# Fitting a nanobody to a Ferrovibrio host attachment protein

The target is a host attachment protein from Ferrovibrio, possibly just one domain of it: MAIPLPSPTWILVADASQARVFELRSLAGPLAAVPDFTMTAEDTHGFSRDLKSDRPGRAFASSDNRRAAVEPRHDPHQLAKDRFAEAIAERLNHACGEKRFVQLVVIAPPRLLGALRQDFAAAVRDIIAVEINKDLVKANQADILDHVKTALAPAG

The starting binder is this nanobody: EVQLVESGGGLVQPGGSLRLSCAASGFTFSDYHMSWVRQAPGKGLEWIGRILRSGTTDYNPSLKSLVTISRDNSKNTLYLQMNSLRAEDTATYYCARHGNERREGDITYYYYIDYWGQGTTVTVSS

A model of the two together, with the target as the first chain:
Amino acid sequence: MAIPLPSPTWILVADASQARVFELRSLAGPLAAVPDFTMTAEDTHGFSRDLKSDRPGRAFASSDNRRAAVEPRHDPHQLAKDRFAEAIAERLNHACGEKRFVQLVVIAPPRLLGALRQDFAAAVRDIIAVEINKDLVKANQADILDHVKTALAPAG
Amino acid sequence: EVQLVESGGGLVQPGGSLRLSCAASGFTFSDYHMSWVRQAPGKGLEWIGRILRSGTTDYNPSLKSLVTISRDNSKNTLYLQMNSLRAEDTATYYCARHGNERREGDITYYYYIDYWGQGTTVTVSS
């Protein structure tokens, strides 16, 4: 007996550069874009000053021997990805608080998935039905729906 | 062995109320999220709502004003209270247990049903 779809279900499709959200009310479809949730990482690049910051409060004097090992901690590209994930999560946390969806499907590559899970509120994490570890940002809606249907209605 | 047994169905008049029960056995009931699902004659399955192990509930928005889901962990029992019933609420009502988190390849599943009850039939008719 196939499980019915909690309705509405939202589908976040994101990678490090873009995010889109769709609404699904039936596994037969159609997907409906949620246009106020189309986002790009370029929209968050306005914080590039923060990526170049001197890092707060730590002793950075050249005499501090930690200079040899600090590069991964200050990676501007990773900081930008973390900020994009935070922006996505904040938008979805707010929409969840407004009860705009009762279930979430997350489709994203592994690093973004990890960051999103850290930034989602508990209320959002509790209603994630499936995480699909793929970059489908450029896929058409029929392909996205096929992935979602397979994941939400596995054999048996 | 896991068992889910629904009861409390029957004939009810329009505008009436009914409480369904689901007796659970063979597992630690308090550790699992649970759902109610219904199927009207000749129709597909319709999700009614779920109750998390924490007691937090989520409902199908179209049914939210009609139903209340609760659980009594000391009695291993799940409940569905239905009010202001109409003919379109005629259906078989199923109790369902959610499975644990499961990962297969690129997919992590948090929402799926691993056990279903046999269902109890509710008929709303004059």
């Amino acid at each position: 007996m196939a499980i019915p779809l909690p309705s509405p279900t939202w589908i976040l499709v994101a990678d490090a550069s873009q995010a889109r959200v769709f609404e699904l009310r039936s596994l037969a479809g159609p997907l409906a874009a949620v246009p106020d949730f189309t986002m790009t990482a370029e929209d968050t690049h306005g914080f590039s000053r923060d990526l170049k910051s001197d890092r707060p409060g730590r002793a950075f004097a050249s005499s501090d021997n930690r200079r040899a090992a600090v590069e991964p901690r200050h990676d501007p590209h990773q900081l930008a990805k973390d900020r994009f994930a935070e922006a996505i999560a904040e938008r979805l946390n707010h929409a969840c608080g407004e009860k705009r969806f009762v279930q979430l499907v997350v489709i994203a590559p592994p690093r973004l998935l990890g960051a999103l899970r850290q930034d989602f509120a508990a209320a959002v994490r509790d209603i994630i039905a499936v995480e699909i570890n793929k970059d489908l940002v450029k896929a058409n809606q029929a392909d996205i729906l096929d992935h979602v249907k397979t994941a939400l209605a596995p054999a048996g | 062995e896991v068992q889910l047994v629904e009861s409390g169905g029957g004939l009810v008049q329009p505008g009436g109320s009914l409480r369904l029960s689901c007796a659970a056995s063979g597992f630690t009931f308090s550790d699992y999220h649970m759902s109610w699902v219904r199927q009207a004659p000749g129709k597909g399955l319709e999700w009614i709502g779920r109750i998390l192990r924490s007691g937090t509930t989520d409902y199908n928005p179209s049914l939210k004003s009609l139903v209340t889901i609760s659980r009594d962990n000391s009695k291993n029992t799940l409940y569905l209270q239905m009010n202001s019933l109409r003919a379109e609420d005629t259906a078989t009502y199923y109790c369902a247990r959610h499975g644990n988190e499961r990962r297969e390849g690129d997919i992590t599943y948090y929402y799926y049903i691993d056990y279903w009850g046999q269902g109890t039939t509710v008929t709303v008719s004059s």

In the starting complex, the binder's CDR3 loop runs alongside a target strand, making backbone hydrogen bonds with the target's Ala129, Glu131 and Asn133. CDR2 reaches target Val102, while framework residues cover the target's N-terminal loop. Numbering is sequential along each chain and follows no antibody scheme.

All structures and binding changes here are computed predictions, not experimental observations. Each trial mutates the working design, meaning the best one so far.

## CDR3 and CDR2 at the strand edge

The first trial, Asp106Lys/Thr108Phe, comes out far behind the starting design in the prediction. Both original CDR3 residues pair with the target's backbone, Asp106 at Asn133 and Thr108 at Glu131. The variant has no reliable pose, so the charge reversal, the added bulk or both could be responsible.

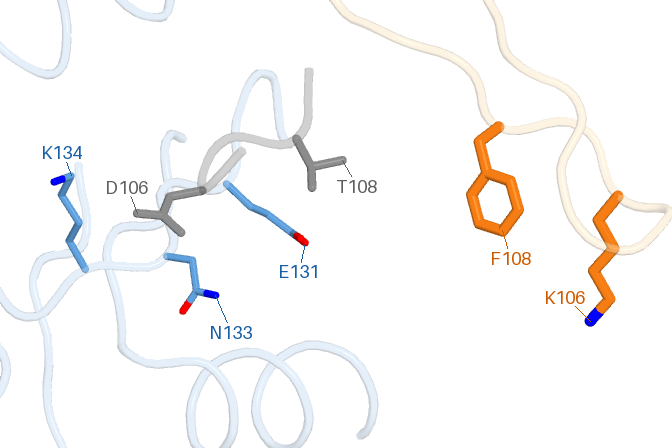
Asp106Lys/Thr108Phe laid onto the earlier pose, with old side chains gray, new ones orange and target Glu131, Asn133 and Lys134 blue. The close-ups each come from a single predicted structure, whose polar contacts are dashed; the description keeps to bonds found in a majority of the models.

With Tyr109Glu, predicted binding is reduced. The binder's tyrosine rests against Ala151 in a target helix, and the glutamate variant cannot be placed with confidence. A charge is probably a poor partner for alanine's methyl group.

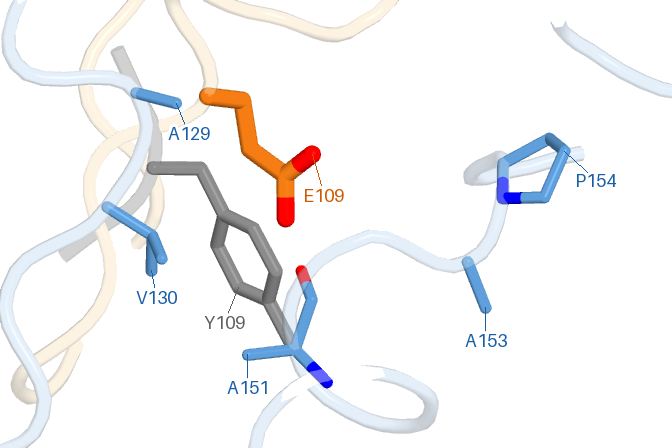
Tyr109Glu beside target Ala129, Val130 and Ala151.

Arg50Leu, in CDR2, is far inferior by the score. Arginine donates a hydrogen bond to the backbone of target Val102, which leucine's side chain cannot do. That loss may be why no dependable complex emerges.

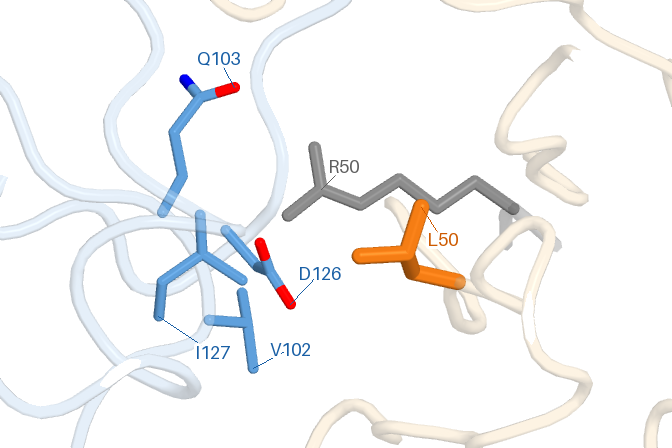
Arg50Leu near target Val102, Gln103, Asp126 and Ile127.

Arg102Tyr/Thr108Trp comes out behind in the prediction. Binder Arg102 has no stable partner at this stage, and Thr108 holds target Glu131 through the backbone. With two large rings added to CDR3 the pose becomes uncertain, and neither mutation can be singled out.

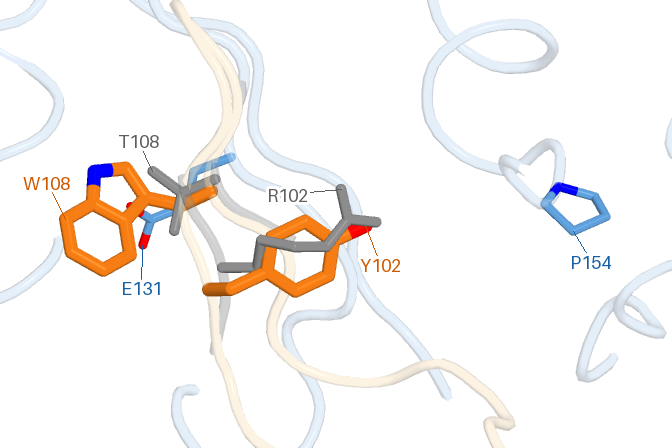
Arg102Tyr/Thr108Trp with target Glu131 and Pro154.

Tyr109Val improves predicted binding and becomes the working design. Where tyrosine leans on target Ala151, valine only grazes Ala129, Val130 and Ala151, but its neighbours engage more. Binder Asp106 meets target Lys134, binder Ile107 meets target Ile132, and binder Tyr111 bonds to the backbone of target Asp126, although binder Ile113 leaves target Ile3. A small, branched residue that favours strands may let the loop settle more closely.

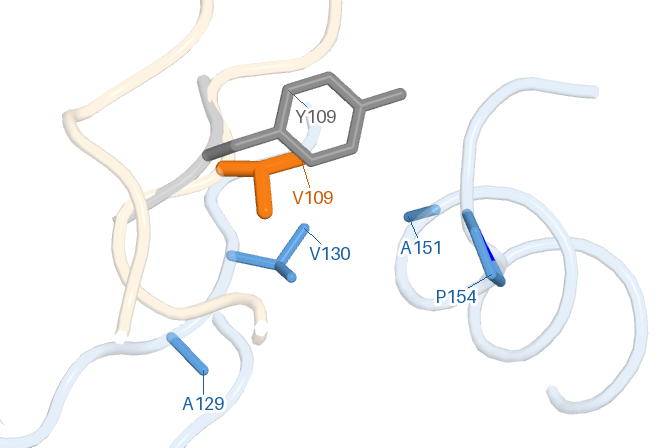
Tyr109Val beside target Ala129, Val130, Ala151 and Pro154.

## CDR3 around target Ala129

Tyr110Ser/Tyr111Trp comes out far ahead in the prediction, and both mutations are carried forward. Serine gives up tyrosine's packing and its hydrogen bond to target Glu131. Tryptophan trades the target's Asp126 to Ile128 stretch for Ile3, Leu5, Pro6 and Gln103, and bonds to the backbone of target Pro4. Both positions keep their backbone bonds with target Ala129.

The pose shifts too: binder Asp106 and Ile107 lose packing, while binder Glu101 gains a salt bridge with target Arg117, despite approaching the negative target Glu131. A broad ring plausibly suits the nonpolar N-terminal loop, but the credit cannot be divided between the two mutations.

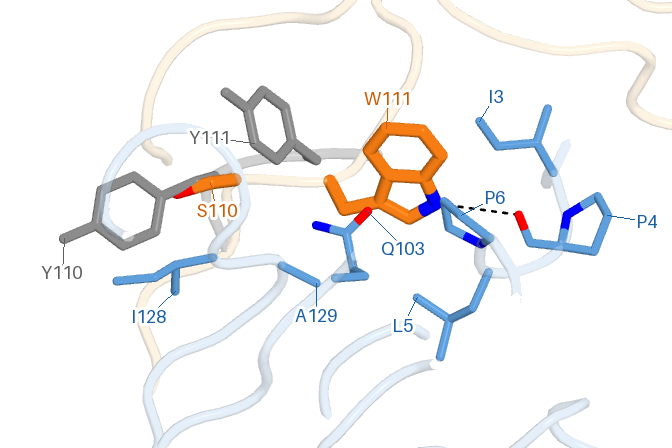
Tyr110Ser/Tyr111Trp among target Ile3 to Pro6, Gln103 and Ala129.

With Glu101Gln/Ser110Val, predicted binding is sharply reduced. Glutamine lacks the charge for the bridge to target Arg117, and valine adds a branch where the binder's backbone meets target Ala129. Either could matter, but the modelled complex is too uncertain to tell.

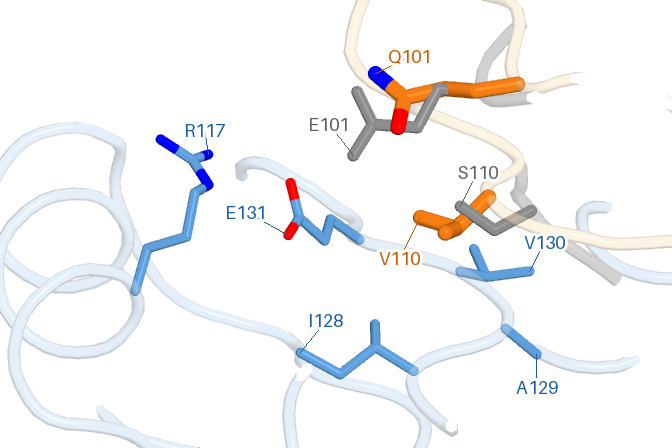
Glu101Gln/Ser110Val with target Arg117 and Ile128 to Glu131.

## The target loop at Val102 and helix at Ile127

Arg50Trp falls far behind the working design in the prediction. The binder's arginine now hydrogen-bonds to both target Gln103 and the backbone of target Val102, whereas tryptophan simply lies against target Ile127. The bridge from binder Glu101 to target Arg117 also disappears. As with leucine, a hydrophobic side chain seems unable to replace arginine's polar contacts.

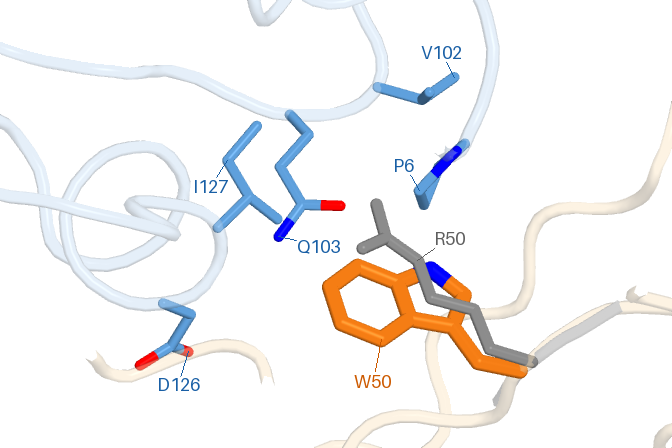
Arg50Trp near target Val102, Gln103 and Ile127.

Arg50Trp/Glu101Gln is far inferior by the score. Tryptophan again exchanges the hydrogen bonds for contact with target Ile127, and binder Gln101 finds no lasting partner. Since Arg50Trp alone brings a large predicted loss, this says little about the glutamine.

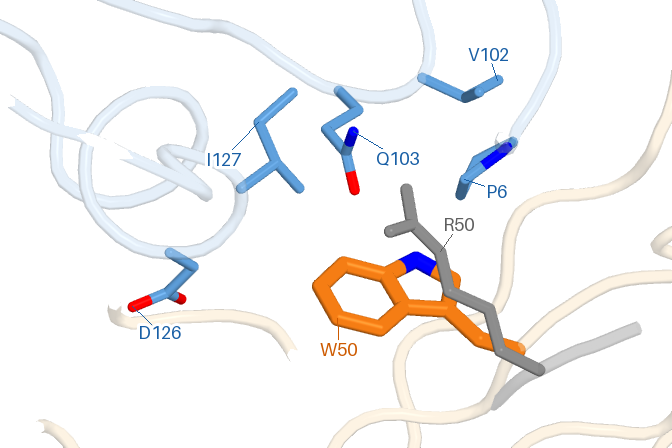
Arg50Trp from the paired mutation, with target Val102, Gln103 and Ile127.

Asp58Glu/Trp111Phe is superior by the score and becomes the working design. In CDR2, the longer glutamate keeps contact with target Val102 and also reaches Ile127. Phenylalanine gives up tryptophan's N-terminal contacts and hydrogen bonds to lie along target Asp126 to Ala129.

As the pose shifts, binder Val37 and Leu45 close onto target Pro4, and binder Leu52 onto target Asp126. Binder Arg50 loses its bond to target Val102, and the salt bridges to target Asp126 and Arg117 break. Better packing may outweigh those polar losses, though neither mutation is tested alone.

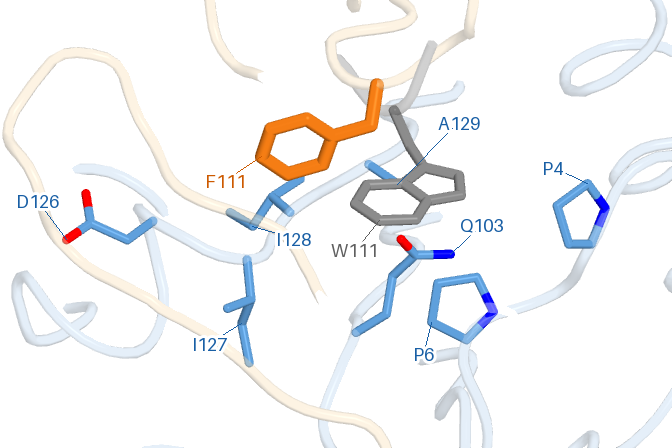
Trp111Phe with target Pro4, Pro6 and Asp126 to Ala129.

Leu52Gly/Ile113Asn greatly reduces predicted binding. Glycine removes the CDR2 side chain resting on target Asp126 and may loosen the loop. In CDR3, asparagine only brushes target Pro4, as isoleucine does. The missing leucine is the more visible change, but the added polarity at 113 could also contribute.

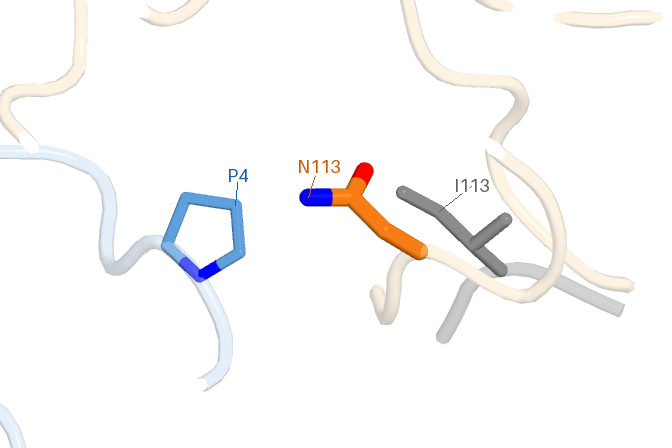
Ile113Asn beside target Pro4.

## CDR3 side chains along the strand

Val109Tyr/Phe111His comes out far behind in the prediction. Tyrosine contacts target Val130 instead of Ala151, and histidine retains only target Asp126 from the stretch that phenylalanine covers. Binder Glu58 also loses its packing. Renewed bulk at 109 and a smaller, more polar ring at 111 are both plausible causes.

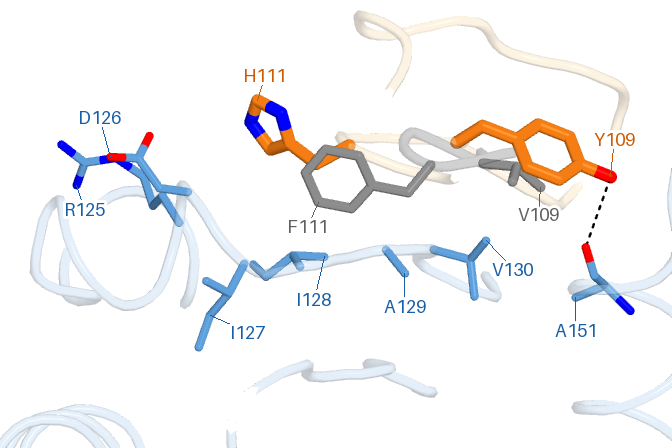
Val109Tyr/Phe111His with target Asp126 to Val130 and Ala151.

Ser110Arg is inferior by the score. Arginine preserves serine's contacts with target Ala129 and adds a salt bridge to target Glu131, but it also approaches the positive target Arg117, while binder Asp106 slips off target Lys134. Repulsion and lost packing may cost more than the bridge returns.

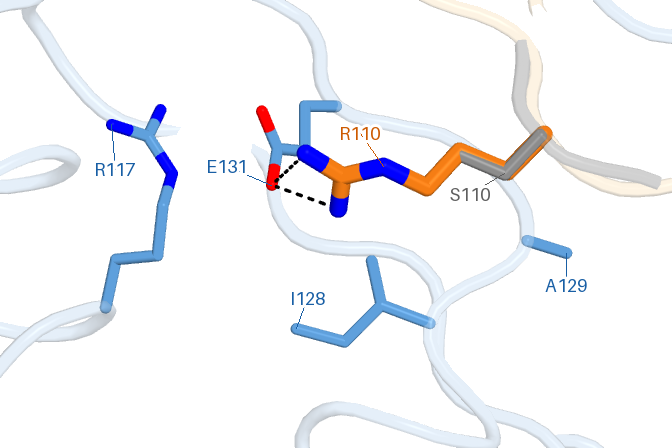
Ser110Arg with target Arg117, Ala129 and Glu131.

Asp106Glu leaves predicted binding essentially unchanged, and the working design keeps aspartate. Either residue bonds through its backbone to target Asn133 and sits against Asn133 and Lys134, so the extra methylene appears to add nothing.

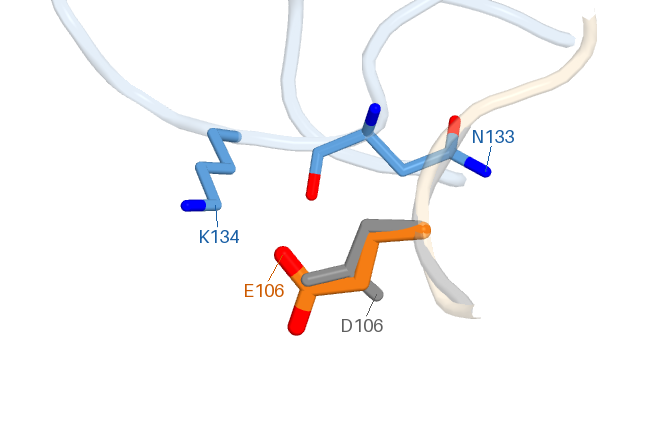
Asp106Glu beside target Asn133 and Lys134.

For Val109Trp, predicted binding is greatly reduced. Valine now fits against target Ala151, while the tryptophan variant has no trustworthy pose. The large ring probably crowds the space between the target's strand and helix, consistent with valine's advantage over tyrosine.

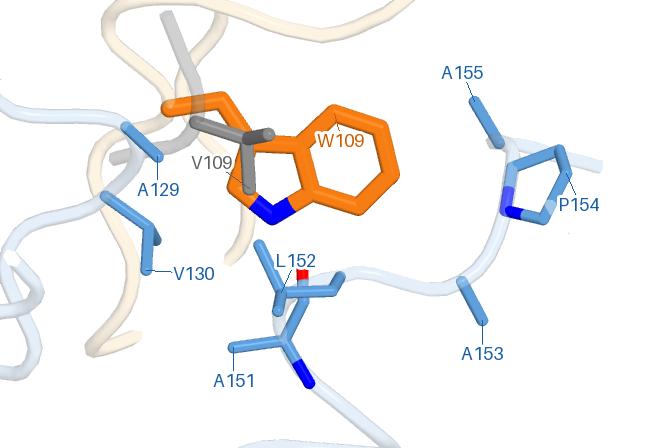
Val109Trp near target Ala129, Val130 and Ala151 to Ala155.

Ser110Asp lands far behind in the prediction. Serine nestles against target Ala129 and pairs with its backbone, but with aspartate the binder's placement is unresolved. Repulsion from target Glu131 is one possibility, though there are no contacts to confirm it.

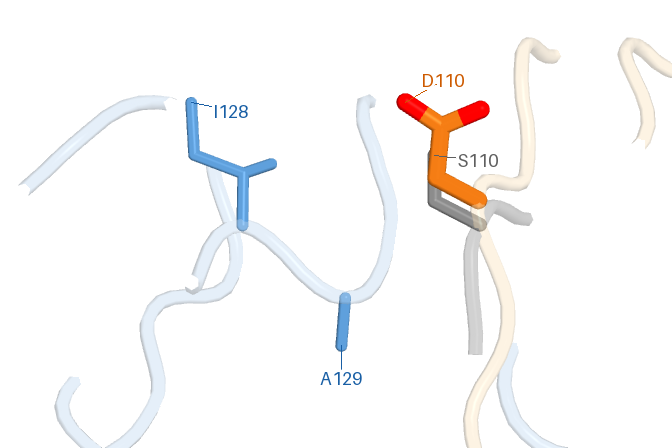
Ser110Asp beside target Ile128 and Ala129.

Ile107Ala/Thr108His is inferior by the score. Isoleucine's packing against target Ile132 gives way to glancing contacts from alanine. Histidine keeps the backbone bond with target Glu131, and binder Phe111 even gains one with target Ala129. Lost hydrophobic contact is a reasonable explanation, although histidine's effect is not isolated.

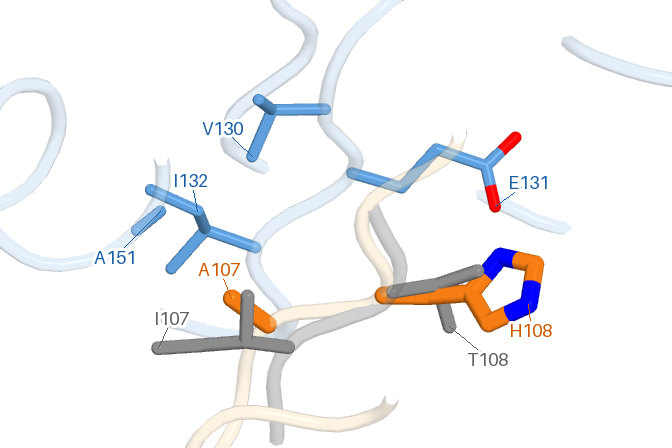
Ile107Ala/Thr108His with target Val130, Glu131, Ile132 and Ala151.

## What this target wants from a binder

The best design overall carries Asp58Glu/Tyr109Val/Tyr110Ser/Tyr111Phe. It comes out far ahead of the start in the prediction, with a confidently modelled interface.

Its sequence is: EVQLVESGGGLVQPGGSLRLSCAASGFTFSDYHMSWVRQAPGKGLEWIGRILRSGTTEYNPSLKSLVTISRDNSKNTLYLQMNSLRAEDTATYYCARHGNERREGDITVSFYIDYWGQGTTVTVSS

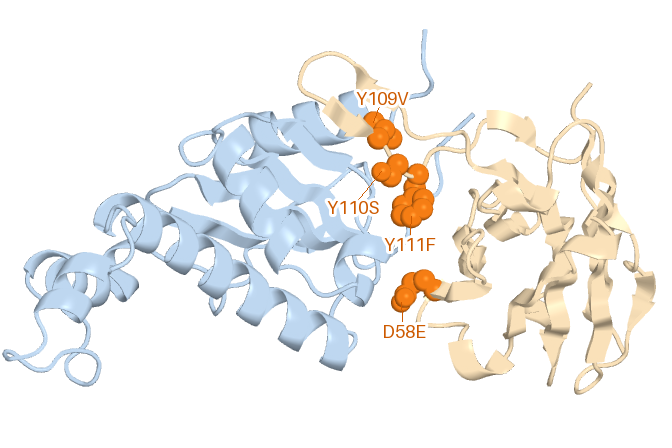
The final complex, with the target pale blue, the binder pale orange and side chains that differ from the start as orange spheres.

The predictions favour a CDR3 whose backbone follows the target strand, with binder positions 106, 108 and 110 bonded to target Asn133, Glu131 and Ala129. Aspartate and glutamate serve equally at 106. Position 109 does best with compact, nonpolar valine, and 110 with small, neutral serine. Ile107 against target Ile132 and a hydrophobic ring at 111 supply packing, though their support comes only from paired mutations.

In CDR2, the predictions favour hydrogen-bonding arginine at 50. The best design also sets Leu52 and Glu58 against the target's Asp126 and Ile127, while its framework residues Val37, Leu45, Trp47 and Trp116, never varied here, cover the target's N-terminal loop.

The changes to avoid are hydrophobic replacements at 50, large rings or an acid at 109, and either charge at 110. A new salt bridge is no guarantee here: predicted binding can fall as one forms and rise as others break.